# Tuning a minibinder against a Thiomicrorhabdus substrate-binding protein

A phenylalanine projects from a helix of the target, a substrate-binding domain-containing protein from Thiomicrorhabdus, beside an isoleucine and a run of polar and charged residues. A 65-residue minibinder was modelled with two helices lying across this site. Nothing was measured: all structures and outcomes here are computer predictions.

Target sequence: MVIVNPSVQAEDIDAQTLGRIYAMQIKNWNDGQPVRVFTFPSNSKVHHQFVISKMKIQPHQLERLWNRLIFTGTGRTPTVVKNVQEMLQKVKSTPGAIGYVTDSDVTSDVKVLVIGK

Starting binder: SKEERFKIVMKRTLPFVEPQTDEIIELLKKGAPKEEVILNINNLIGYLEDMIEISKEFKEYLKKN

At the start, the binder's Lys2, Arg5, Phe6 and Val9 on helix 1 and Ile54, Glu57 and Phe58 on helix 2 surrounded target Phe71. Further along, helix 2 crossed target His60, Glu63 and Arg64. Every swap was made in the binder, and each design was compared with its parent, the best design up to that point.

## Tyrosine 47 to isoleucine

Predicted affinity fell with this helix 2 swap. The tyrosine had rested against target His60 and Glu63, whereas isoleucine made no lasting contact, and binder Asn43 also lost its hold on that histidine. A short, branched side chain probably could not span the gap that the ring had filled.

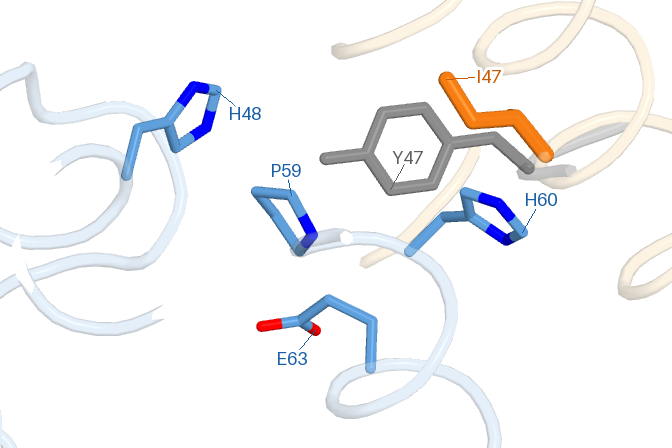
Tyrosine 47 to isoleucine near target His48, Pro59, His60 and Glu63, with the old side chain gray, the new one orange and target residues blue. Dashes in these pictures mark polar contacts in a single prediction; some don't hold up in repeat predictions, and the text doesn't count them.

## Isoleucine 54 to alanine

The alanine design ranked lower. Ile54 had packed against target Phe71 from helix 2, and without it the model could not place the binder reliably. A lone methyl group would likely leave part of that ring uncovered.

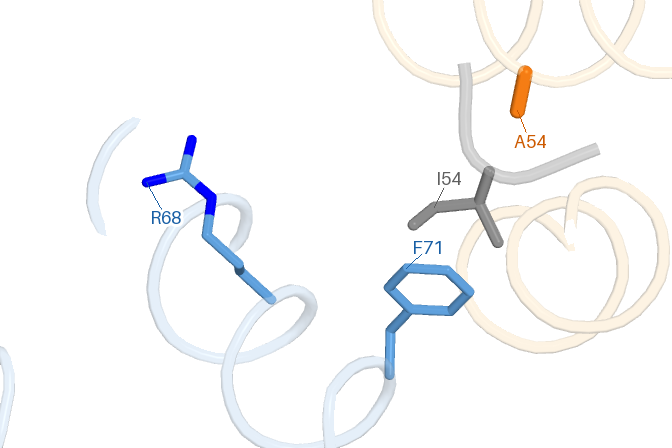
Isoleucine 54 to alanine beside target Arg68 and Phe71.

## Glycine 46 to valine

The predicted effect was strongly negative. Gly46, on helix 2, had only grazed target His60, and the valine design had no dependable pose. Glycine may leave room for the helix to approach the target closely.

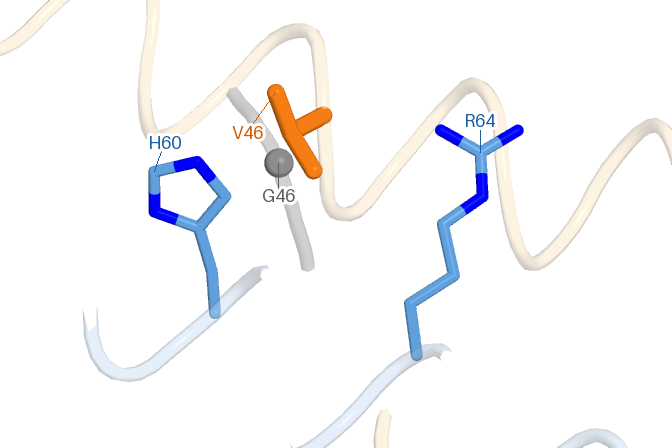
Glycine 46 to valine beside target His60 and Arg64.

## Valine 9 to asparagine

This design was expected to be a much weaker binder. From helix 1, Val9 had nestled among target Asn67, Ile70 and Phe71. The variant's placement was uncertain, but burying an amide against mostly hydrophobic partners would plausibly be costly.

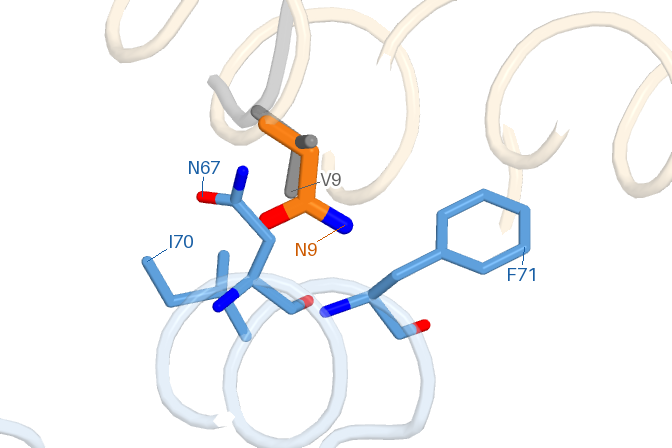
Valine 9 to asparagine, laid onto the parent's pose, with target Asn67, Ile70 and Phe71.

## Threonine 13 to asparagine and aspartate 50 to asparagine

Together these swaps raised predicted affinity sharply, and the design became the parent. On helix 1, Asn13 kept the threonine's hydrogen bond to target Asn67. On helix 2, Asn50 stayed against target Arg64 but traded the aspartate's bond to Asn67 for one to the target's His60 backbone. Unlike aspartate, asparagine can donate a hydrogen bond to a backbone carbonyl.

Binder Tyr47 gained a hydrogen bond to target His48 and contact with Pro59, while binder Arg12 let go of target Asn67 and Ile70. Neither swap was tried alone, so the credit belongs to the pair.

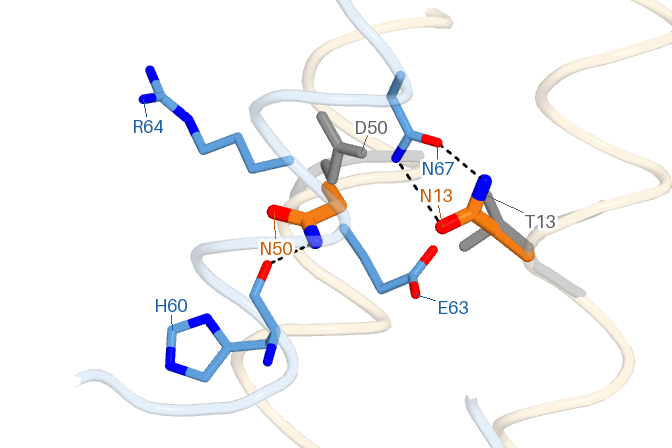
Threonine 13 to asparagine and aspartate 50 to asparagine, with target His60, Glu63, Arg64 and Asn67.

## Asparagine 40 to glutamine

Predicted affinity dropped steeply. Neither side chain at this helix 2 position touched the target consistently, so the contacts do not explain the loss.

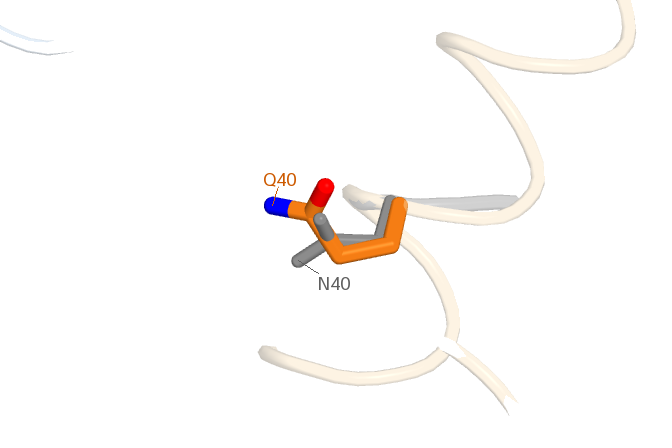
Asparagine 40 to glutamine, with no target residue close enough to draw.

## Phenylalanine 6 to glutamate

This helix 1 swap ranked far lower. Phe6 had packed against target Phe71, which glutamate scarcely reached, and binder Tyr47 slipped off target Pro59. A carboxylate is probably a poor replacement for ring-to-ring packing.

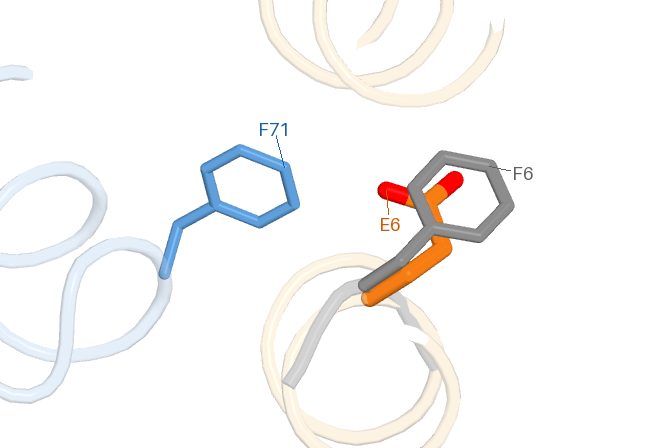
Phenylalanine 6 to glutamate beside target Phe71.

## Glutamate 57 to threonine

Predicted affinity decreased. Threonine still touched target Phe71 from helix 2 but could not form the glutamate's salt bridge with target Arg68, which suggests that the charge was useful.

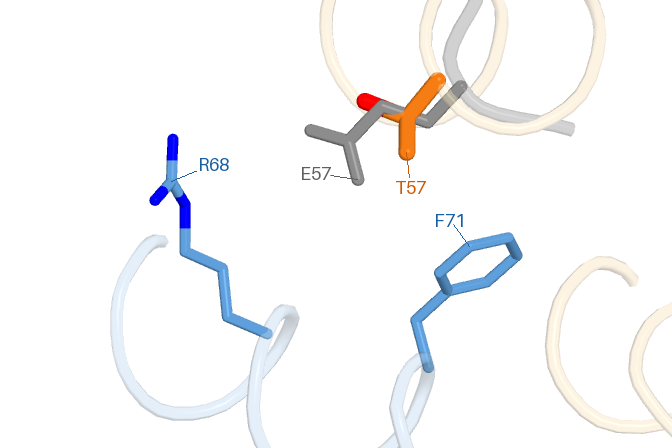
Glutamate 57 to threonine beside target Arg68 and Phe71.

## Isoleucine 54 to serine

Serine had a large negative predicted effect. In this parent, Ile54 lay against target Asn67 and Phe71, and the variant gave no trustworthy pose. Taken with the alanine result, this points to a need for hydrophobic bulk.

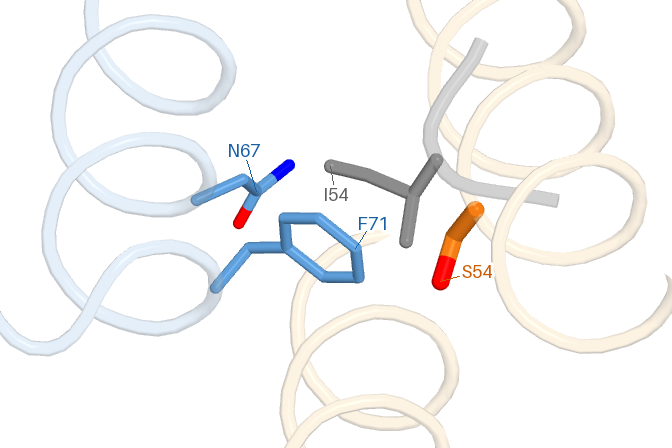
Isoleucine 54 to serine beside target Asn67 and Phe71.

## Asparagine 43 to tyrosine

A much weaker binder was predicted. The binder's Asn43, on helix 2, had touched target Pro59 and His60 and hydrogen-bonded to the latter's backbone. Tyrosine gave these up to lean on target Gln58. Binder Arg12 regained target Ile70, but Tyr47 lost target Pro59. The ring seems too large for the amide's niche.

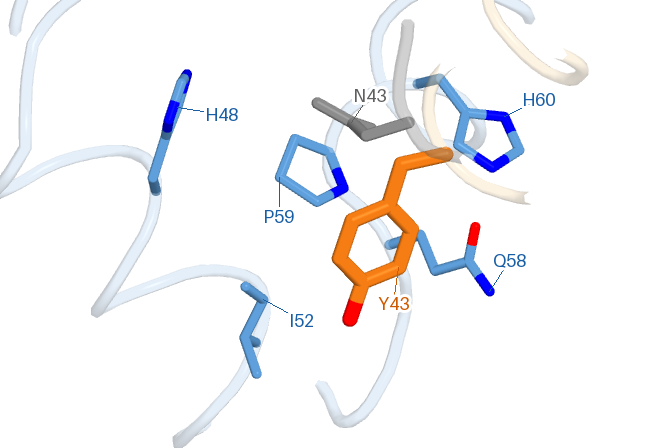
Asparagine 43 to tyrosine among target His48, Ile52, Gln58, Pro59 and His60.

## Glutamate 57 to aspartate

Predicted affinity was essentially unchanged, and the parent stayed. Aspartate kept both the salt bridge to target Arg68 and the contact with Phe71. Set beside threonine, it suggests that charge mattered more than length here.

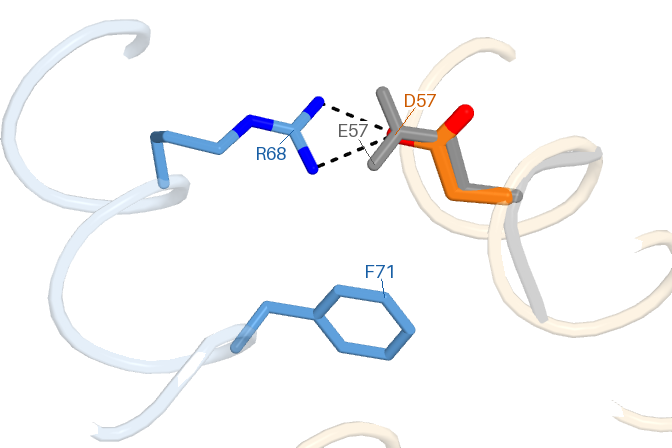
Glutamate 57 to aspartate beside target Arg68 and Phe71.

## Lysine 2 to aspartate and arginine 5 to valine

The pair ranked far below the parent. Near the start of helix 1, Lys2 had touched target Phe71 and hydrogen-bonded to its backbone, while Arg5 lay against target Phe71 and Gly73. The variant could not be positioned with confidence. Losing long, positive side chains at the end of the target helix may have hurt, though the swaps cannot be judged separately.

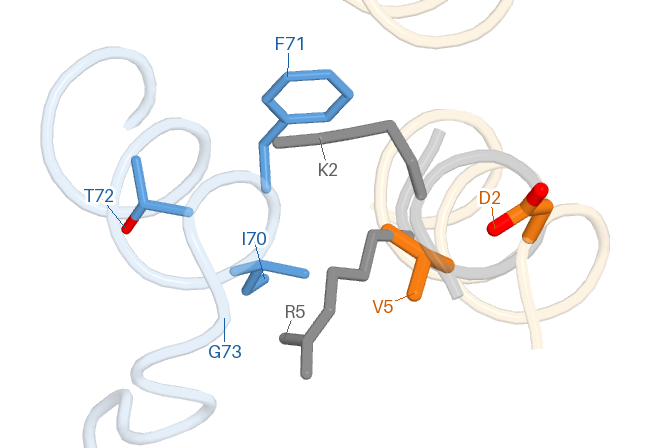
Lysine 2 to aspartate and arginine 5 to valine, with target Ile70, Phe71, Thr72 and Gly73.

## Phenylalanine 16 to asparagine

Predicted affinity increased, making this the new parent. The helix 1 phenylalanine had packed against target Ser42 and Glu63, whereas asparagine hydrogen-bonded to the backbone of target Asn43. Binder Pro19 now reached that residue too, and binder Arg12 returned to target Ile70. A small amide appears to suit this polar loop better than a ring.

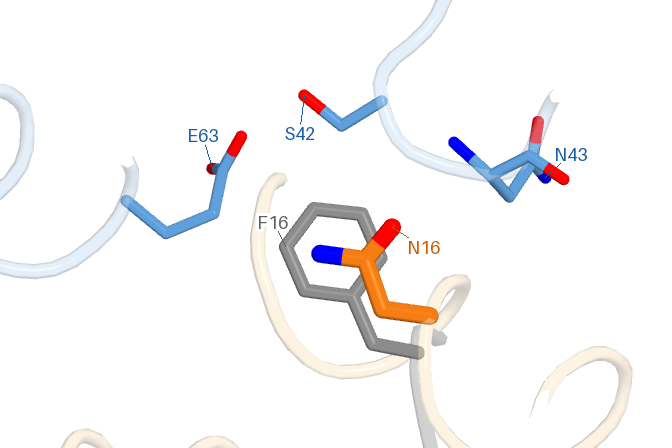
Phenylalanine 16 to asparagine near target Ser42, Asn43 and Glu63.

## Proline 19 to phenylalanine

The predicted effect was positive, and the swap was carried forward. Proline had touched only target Asn43, but phenylalanine extended from helix 1 over Ser44, Lys45 and His48 as well. Binder Pro15 picked up target Asn43, Asn16 bonded to target Glu63, and Glu23 met target Lys45. The broader coverage probably outweighed the contacts lost between binder Arg5 and target Gly73 and between binder Ile54 and target Asn67.

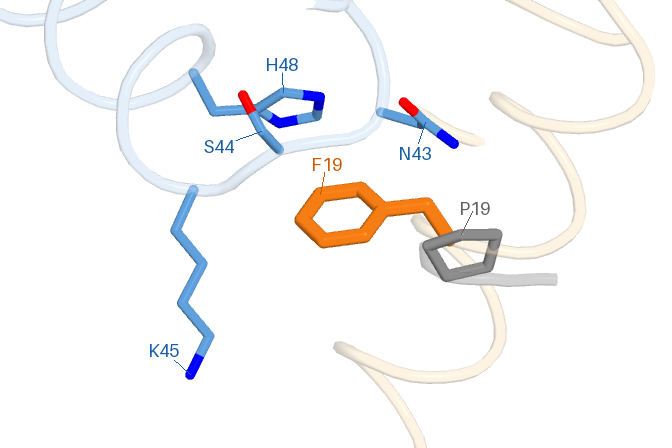
Proline 19 to phenylalanine against target Asn43, Ser44, Lys45 and His48.

## Asparagine 42 to leucine

This design ranked about level with the parent and was not kept. Both side chains merely brushed target His60 from helix 2, which fits a peripheral position. Binder Arg5 lost touch with target Thr72 at no evident cost.

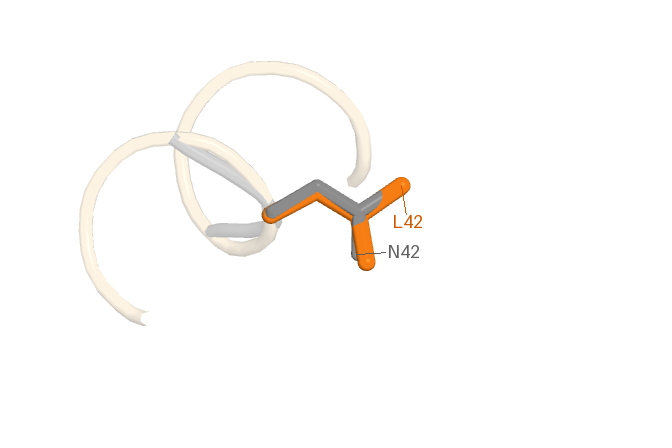
Asparagine 42 to leucine, with no target residue close enough to draw.

## Glycine 46 to asparagine and phenylalanine 58 to asparagine

Predicted affinity fell a long way. Asn46 pressed on target His60, which glycine had hardly met, and Asn58 still touched target Phe71, though without a ring. Binder Arg5 shifted its contacts, binder Asn43 lost target Pro59, and binder Glu23 no longer packed against target Lys45. Crowding at position 46, poorer packing at 58, or both could be responsible.

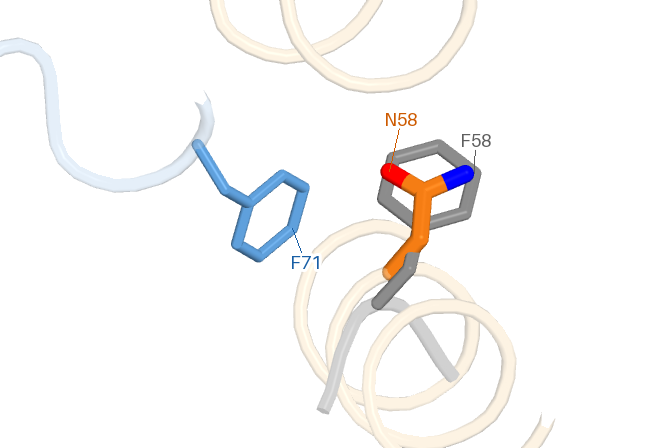
Phenylalanine 58 to asparagine beside target Phe71.

## Asparagine 16 to glutamine

Glutamine was expected to give a weaker binder. It rested on target Ser42 and lost the asparagine's hydrogen bonds to target Glu63 and the Asn43 backbone, while binder Pro15 also left that loop. The extra methylene likely put the amide out of register.

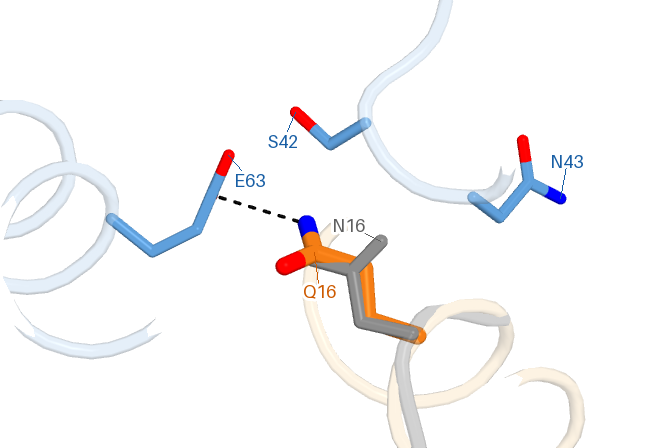
Asparagine 16 to glutamine near target Ser42, Asn43 and Glu63.

## Glutamate 26 to lysine

The predicted effect was neutral, so the parent stood. This helix 1 glutamate had formed a salt bridge with target Lys45, and lysine found no steady partner. An exposed ion pair at the rim may contribute little.

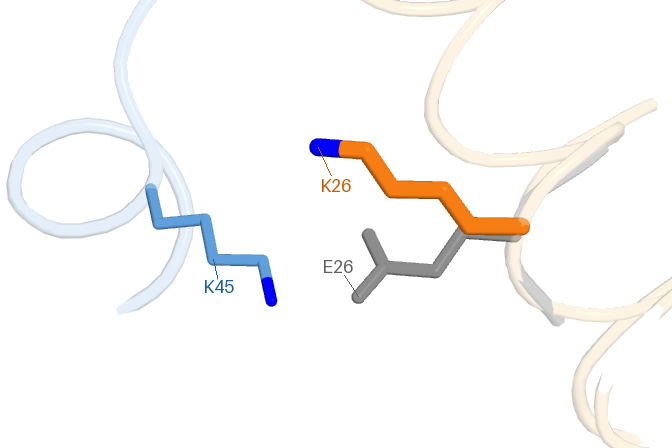
Glutamate 26 to lysine near target Lys45.

## Glutamate 23 to lysine and glycine 46 to glutamate

These swaps lowered predicted affinity. Lys23 lost the glutamate's packing and salt bridge with target Lys45, while Glu46 came up against target His60. Binder Asn43 exchanged target Pro59 and the His60 backbone bond for a bond to Gln58, and binder Tyr47 lost its bond to target His48. Binder Arg5 and Arg12 gained contacts elsewhere. Crowding at position 46 would fit the other designs altered there, but the charge reversal could also be to blame.

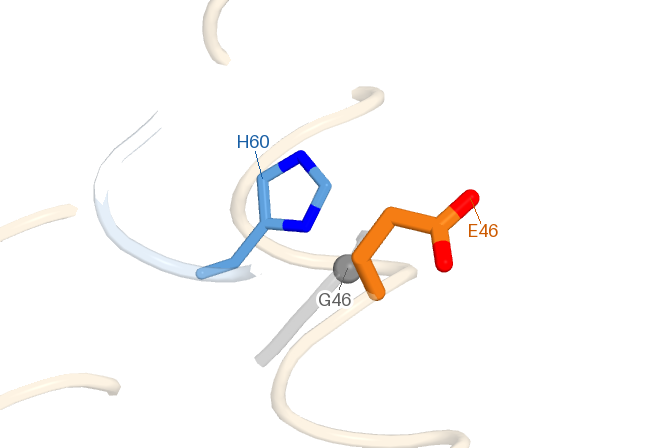
Glycine 46 to glutamate beside target His60.

## What the predictions favor

The best design carried threonine 13, phenylalanine 16 and aspartate 50 each to asparagine, plus proline 19 to phenylalanine. It ranked far above the start, with a confidently predicted interface.

Final binder: SKEERFKIVMKRNLPNVEFQTDEIIELLKKGAPKEEVILNINNLIGYLENMIEISKEFKEYLKKN

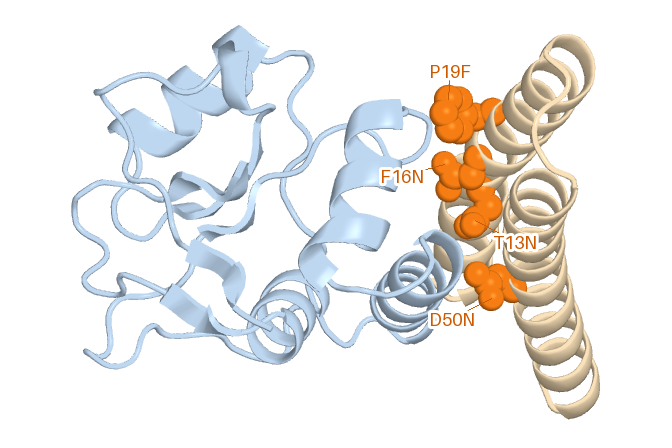
The whole final complex, with the target pale blue, the binder pale orange and side chains that differ from the start as orange spheres.

Around target Ile70 and Phe71, the predictions favor a hydrophobic cradle from binder Phe6, Val9 and Ile54. Shrinking Ile54 or making any of these polar was unfavorable. Lys2, Arg5 and Phe58 also look worth keeping, though they were changed only in paired swaps. Binder position 57 prefers an acid of either length opposite target Arg68.

Across the polar part of the site, the predictions favor short amides on the binder: Asn16 against the target's Asn43 backbone and Glu63, Asn43 against the target's His60 backbone, and, as a pair, Asn13 at target Asn67 with Asn50 at the His60 backbone. Aromatic rings suit binder positions 19 and 47, both near target His48.

Binder positions 26 and 42 tolerated the swaps tried. The predictions argue against enlarging binder Asn16 or Asn43, adding a side chain at Gly46 and, for reasons the contacts do not reveal, lengthening Asn40.